# Designing an antibody Fv against a bacterial PilZ domain protein

The binder covers a surface of strands, loops and an adjoining helical region on a bacterial PilZ domain-containing protein. This surface mixes nonpolar side chains with asparagines and charged groups.

Target: MLIGEYLMSDDLFERRQAERRYALNFLDYEVISDTDVVLGRGLARTLNVSESGLRLETSQFFEPGQKLRITLGLNNELIQVNGRVINSQPETDDLCSSGIMFLEFDEADRRTYQKHFDALKNAVEQ

Starting Fv: VH: EVQLLESGGGLVQPGGSLRLSCAASGFTFSNFTMSWVRQAPGKGLELVSDIESSVNDYATYYSDSVKDRFTISRDDSKNTLYLQMNSLRAEDTAVYYCTVIFNLIPDYWGQGTLVTVSS VL: DIQLTQSPSSLSASVGDRVTITCRASQSISKKGVNLLHWYQQKPGKAPKLLIYRVDFLASGVPSRFSGSGSGTDFTLTISSLQPEDFATYYCQHSEKHTRTFGGGTKVEIK

Residues are numbered sequentially along each chain, not by an antibody scheme. Every structure, gain, loss and neutral result here is a computational estimate, not a measurement. Each variant is compared with the baseline, the best design up to that point.

## Variant 1

Q: What do heavy-chain Asp107→Gln (CDR-H3) and light-chain Lys31→Arg (CDR-L1) do?

A: They are predicted to be advantageous, and both enter the baseline. Lys31 rests against target Leu78, whereas arginine hydrogen-bonds to the backbone of target Asn76, a role suited to its guanidinium group. Position 107 has no steady contact before or after, and heavy-chain Thr28 gains a bond to the target's Arg21 backbone. Neither substitution can be credited alone.

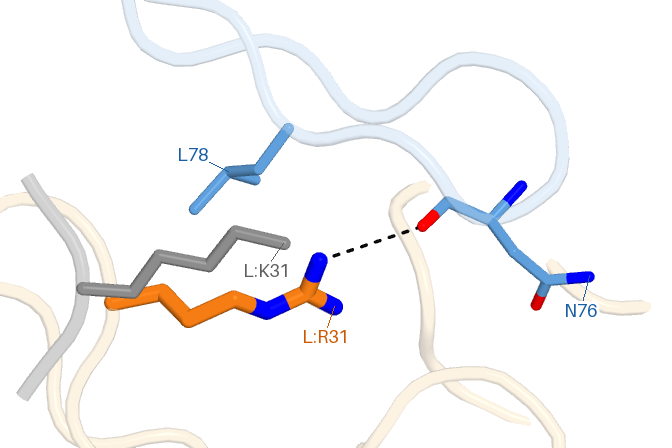
Light-chain Lys31→Arg near target Asn76 and Leu78, with the old side chain gray, the new one orange and target residues blue. Dashes in these pictures mark polar contacts in a single prediction; the text counts only contacts that most of the models share.

## Variant 2

Q: How do light-chain Lys32→Leu (CDR-L1) and Phe57→Asp (CDR-L2) fare?

A: Predicted affinity is far lower, so the baseline stands. Lys32 lies along target Leu78 and Gln80 and forms a salt bridge with Asp109, while Phe57 covers target Arg41 and Gly42. The variant cannot be placed reliably, so its contacts are unknown. Losing both a charge pair and an aromatic surface is a plausible cause.

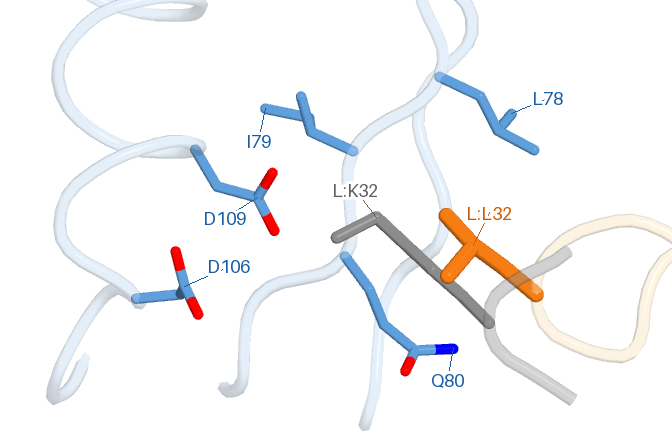
Light-chain Lys32→Leu with target Leu78, Gln80 and Asp109.

## Variant 3

Q: What follows from heavy-chain Glu52→Asp (CDR-H2) with light-chain Arg100→Phe (CDR-L3)?

A: The pair is computed to be strongly unfavorable and is dropped. Both original residues hydrogen-bond to target Asn76. The shorter aspartate keeps its bond, though it packs less against that residue. Phenylalanine cannot donate a hydrogen bond and only grazes Asn76, making it the likelier culprit.

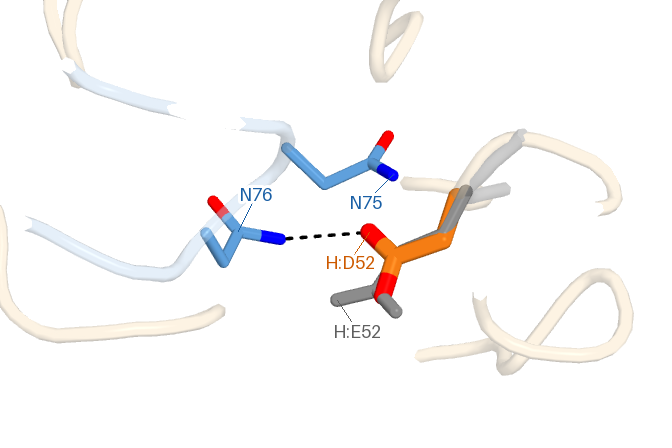
Heavy-chain Glu52→Asp beside target Asn75 and Asn76.

## Variant 4

Q: What happens with heavy-chain Thr33→Val (CDR-H1) and light-chain Lys32→Val?

A: By the model, this variant is less likely to bind, and it is set aside. Valine resembles threonine but lacks its hydroxyl, so the hydrogen bond to target Asn75 becomes simple packing. Val32 still touches target Leu78 but loses Gln80 and the Asp109 salt bridge. Nonpolar contact seems a poor replacement for at least one of these polar links.

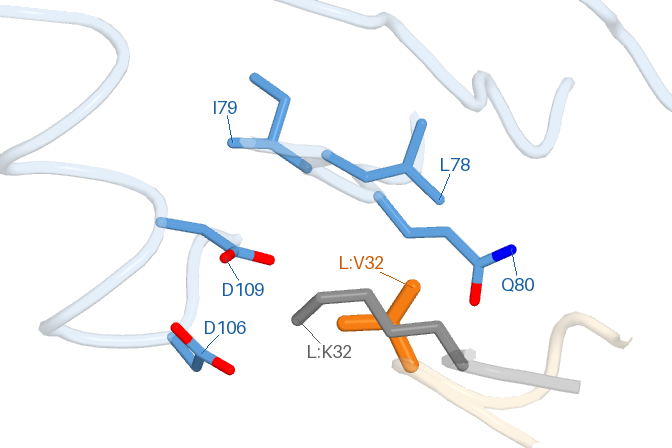
Light-chain Lys32→Val near target Leu78, Gln80 and Asp109.

## Variant 5

Q: What about heavy-chain Asn31→Ile (CDR-H1) and light-chain Tyr53→Asn (framework)?

A: Predicted affinity is higher, and both are carried into the baseline. Asn31 hydrogen-bonds to the target's Tyr22 backbone; isoleucine instead nestles against helical His116, Ala119 and Leu120, a patch suited to a nonpolar side chain. Asn53 preserves tyrosine's contact with target Leu43 and adds a hydrogen bond to Asp28. Heavy-chain Thr28, Phe102 and Tyr108 also gain packing, against target Leu120, Leu24 and Phe26 respectively. Either substitution, or both, could explain the gain.

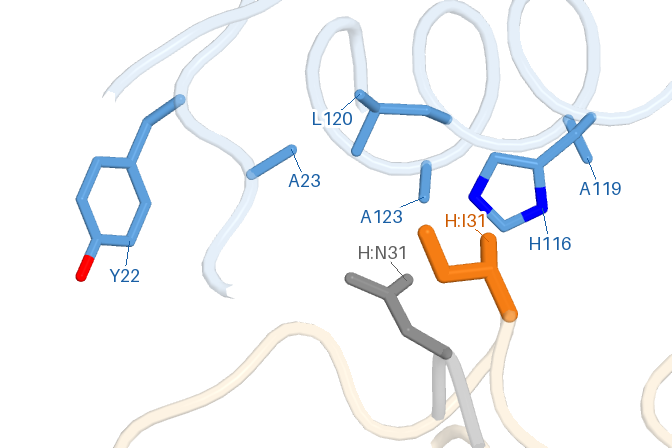
Heavy-chain Asn31→Ile with target Tyr22, His116, Ala119 and Leu120.

## Variant 6

Q: How does the design respond to heavy-chain Gly26→Tyr (CDR-H1) and light-chain His98→Gln (CDR-L3)?

A: They are predicted to be tolerated, with no real change, so the baseline stays. Gly26 brushes target Leu24, and tyrosine merely brushes Tyr22 as well. Position 98 skims target Asn76 with either side chain. Both sites appear too peripheral for these changes to matter.

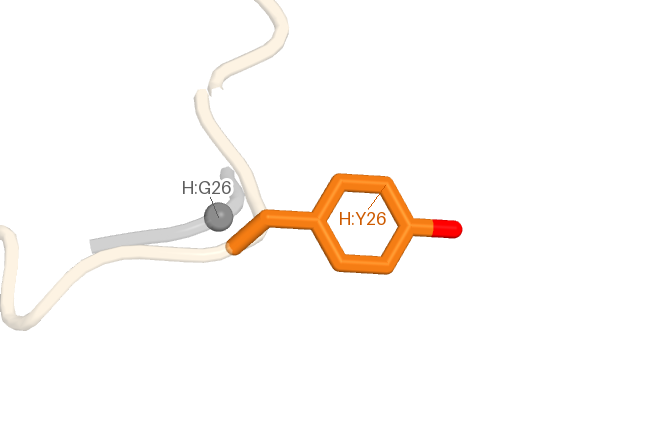
Heavy-chain Gly26→Tyr, with no target residue close enough to draw.

## Variant 7

Q: What comes of heavy-chain Tyr108→Glu (CDR-H3) and light-chain Leu36→Ile (CDR-L1)?

A: The computed effect is about neutral, and neither is kept. Glutamate gives up tyrosine's contact with target Phe26, while position 36 stays at the fringe of target Leu78. Light-chain Arg31 loses its bond to the target's Asn76 backbone, but heavy-chain Asp50 gains one to Asn76. Such exchanges may offset each other.

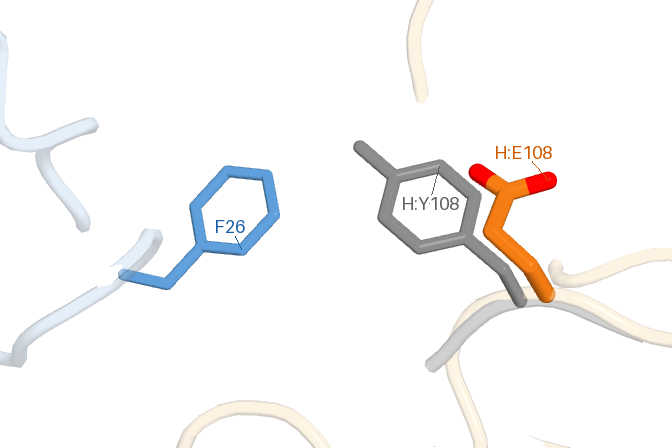
Heavy-chain Tyr108→Glu beside target Phe26.

## Variant 8

Q: Where do heavy-chain Asn103→Asp (CDR-H3) and light-chain Ser30→Asn (CDR-L1) lead?

A: Predicted affinity is about the same, leaving the baseline in place. Asn103 bonds through its backbone to target Asn25, lies against Phe26, and hydrogen-bonds to Asp28 and the Gly73 backbone. Aspartate keeps all but the Asp28 bond, putting like charges close together there. Its similar shape may be why the design copes. Position 30 makes no steady contact either way.

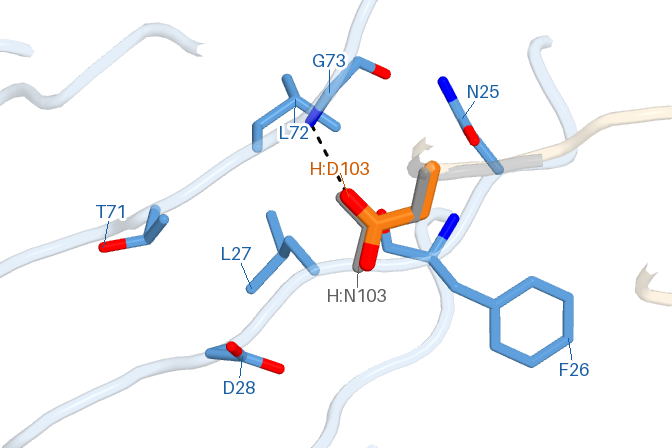
Heavy-chain Asn103→Asp among target Asn25, Phe26, Asp28 and Gly73.

## Variant 9

Q: What do heavy-chain Phe102→Trp and Leu104→Phe, both in CDR-H3, bring?

A: They are predicted to be severely damaging and are discarded. Phe102 spans target Leu24, Asn25 and Phe26, but tryptophan retains only Asn25. Leu104 fits against target Gly73, Asn76 and Leu78; phenylalanine retains only Leu78, while adding a backbone bond with Asn75. Heavy-chain Thr33 and Asn103 lose hydrogen bonds too, suggesting that the added bulk disturbs a close fit.

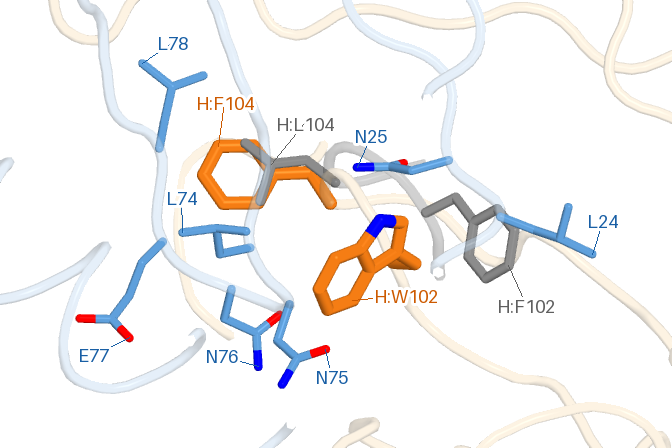
Heavy-chain Phe102→Trp and Leu104→Phe with target Leu24, Asn25, Asn75, Asn76 and Leu78.

## Variant 10

Q: How does heavy-chain Gly26→Asn do alongside light-chain Arg100→Phe?

A: The model finds this variant much less likely to bind, and the baseline holds. Asn26 loses glycine's faint touch on target Leu24. Phe100 loses arginine's bond to target Asn76 and finds no steady contact. A new salt bridge from light-chain Lys97 to target Glu77 does not compensate. Both variants carrying Phe100 fall sharply, which implicates it without isolating it.

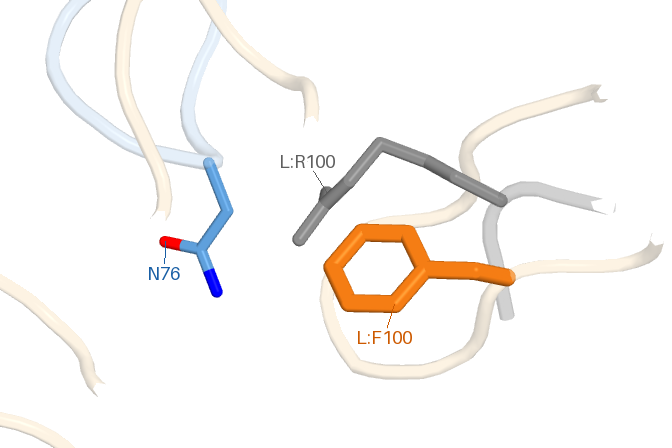
Light-chain Arg100→Phe near target Asn76.

## Variant 11

Q: What is the effect of heavy-chain Asn103→Val and light-chain Arg54→Gln (CDR-L2)?

A: Predicted affinity is much lower, and neither is adopted. Val103 touches target Asn25 and Gly73 but makes none of asparagine's hydrogen bonds. Arg54 lies against target Asp28 in a salt bridge, whereas neutral glutamine just skims Phe26. The binder also shifts, perhaps because both positions release Asp28 together.

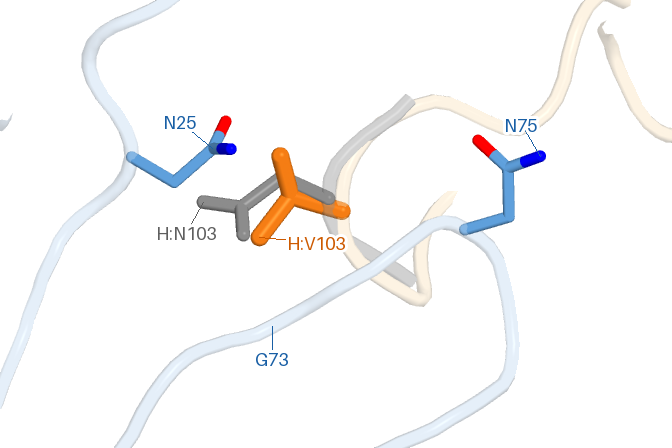
Heavy-chain Asn103→Val with target Asn25, Gly73 and Asn75, the old binder laid onto the new pose.

## Variant 12

Q: What does heavy-chain Glu52→Asp do together with heavy-chain Asn103→Gly?

A: The combination is computed to be unfavorable and is not retained. Asp52 again preserves the bond to target Asn76. Gly103 keeps the backbone bond to target Asn25 but, having no side chain, loses Phe26, Asp28 and Gly73. That loss, perhaps with added loop flexibility, is the likelier explanation.

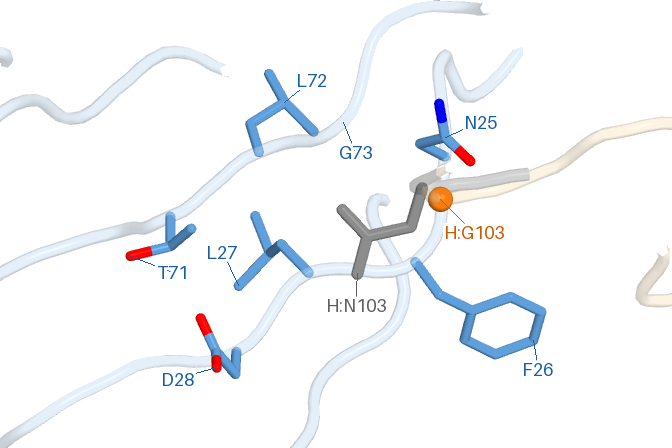
Heavy-chain Asn103→Gly near target Asn25, Phe26, Asp28 and Gly73.

## Variant 13

Q: How do heavy-chain Leu104→Thr and light-chain Arg54→Leu turn out?

A: They are predicted to be damaging, so the baseline is unchanged. The smaller, polar threonine stays against target Asn76 and adds a backbone bond with Asn75, but leaves Gly73 and Leu78. Leu54 cannot form the salt bridge and only grazes target Asp28 and Leu43. Lost packing and lost charge pairing may both contribute.

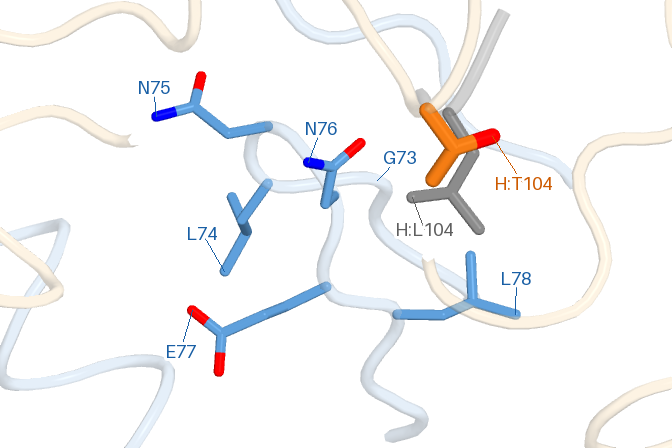
Heavy-chain Leu104→Thr with target Gly73, Asn75, Asn76 and Leu78.

## Variant 14

Q: What results from heavy-chain Asn103→Tyr and light-chain Asp56→Glu (CDR-L2)?

A: Predicted affinity is lower, and the pair is left out. Tyrosine contacts target Phe26, Leu72, Gly73 and Leu78 and still bonds to Asp28, but the hydrogen bonds to Asn25 and Gly73 disappear. Glu56 has aspartate's charge yet loses the salt bridge to target Arg41. Geometry seems to matter here beyond charge or contact area.

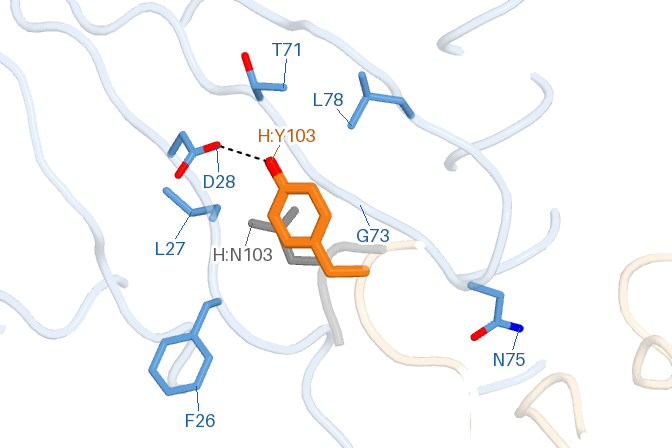
Heavy-chain Asn103→Tyr among target Phe26, Asp28, Gly73 and Leu78.

## What the target wants

The best design is variant 5, with heavy-chain Asn31→Ile and Asp107→Gln and light-chain Lys31→Arg and Tyr53→Asn. It is predicted to be far better than the start, with a confidently modelled interface.

Final Fv: VH: EVQLLESGGGLVQPGGSLRLSCAASGFTFSIFTMSWVRQAPGKGLELVSDIESSVNDYATYYSDSVKDRFTISRDDSKNTLYLQMNSLRAEDTAVYYCTVIFNLIPQYWGQGTLVTVSS VL: DIQLTQSPSSLSASVGDRVTITCRASQSISRKGVNLLHWYQQKPGKAPKLLINRVDFLASGVPSRFSGSGSGTDFTLTISSLQPEDFATYYCQHSEKHTRTFGGGTKVEIK

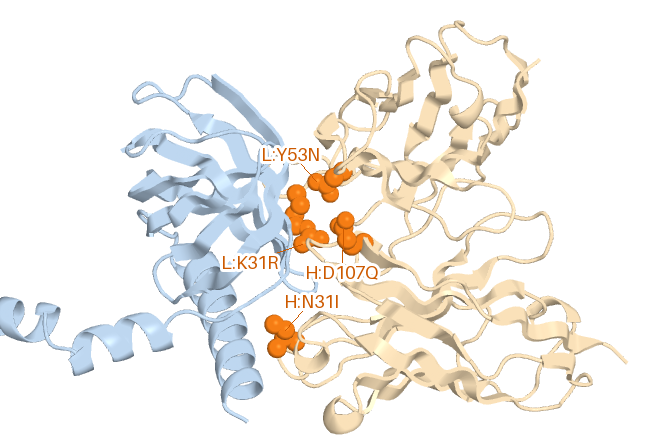
The final complex, target pale blue and binder pale orange, with side chains that differ from the start as orange spheres.

Because substitutions come in pairs, preferences at single positions remain inferences. The predictions favor hydrogen-bonding partners for target Asn75 and Asn76: heavy-chain Thr33 and Glu52, and light-chain Arg31 and Arg100. They favor opposite charges of suitable reach, with light-chain Lys32, Arg54 and Asp56 facing target Asp109, Asp28 and Arg41. Light-chain Asn53 gives Asp28 a further polar partner.

Nonpolar contact is favored from heavy-chain Ile31 on the target helix around Leu120, heavy-chain Phe102 over target Leu24 to Phe26, heavy-chain Leu104 at target Gly73 and Leu78, and light-chain Phe57 at target Arg41 to Leu43. Heavy-chain position 103 does best with a compact polar side chain, asparagine or aspartate.

The predictions argue against enlarging heavy-chain 102 and 104 together, removing the positive charge at light-chain 32, 54 or 100, and trading the central hydrogen bonds for nonpolar contact alone.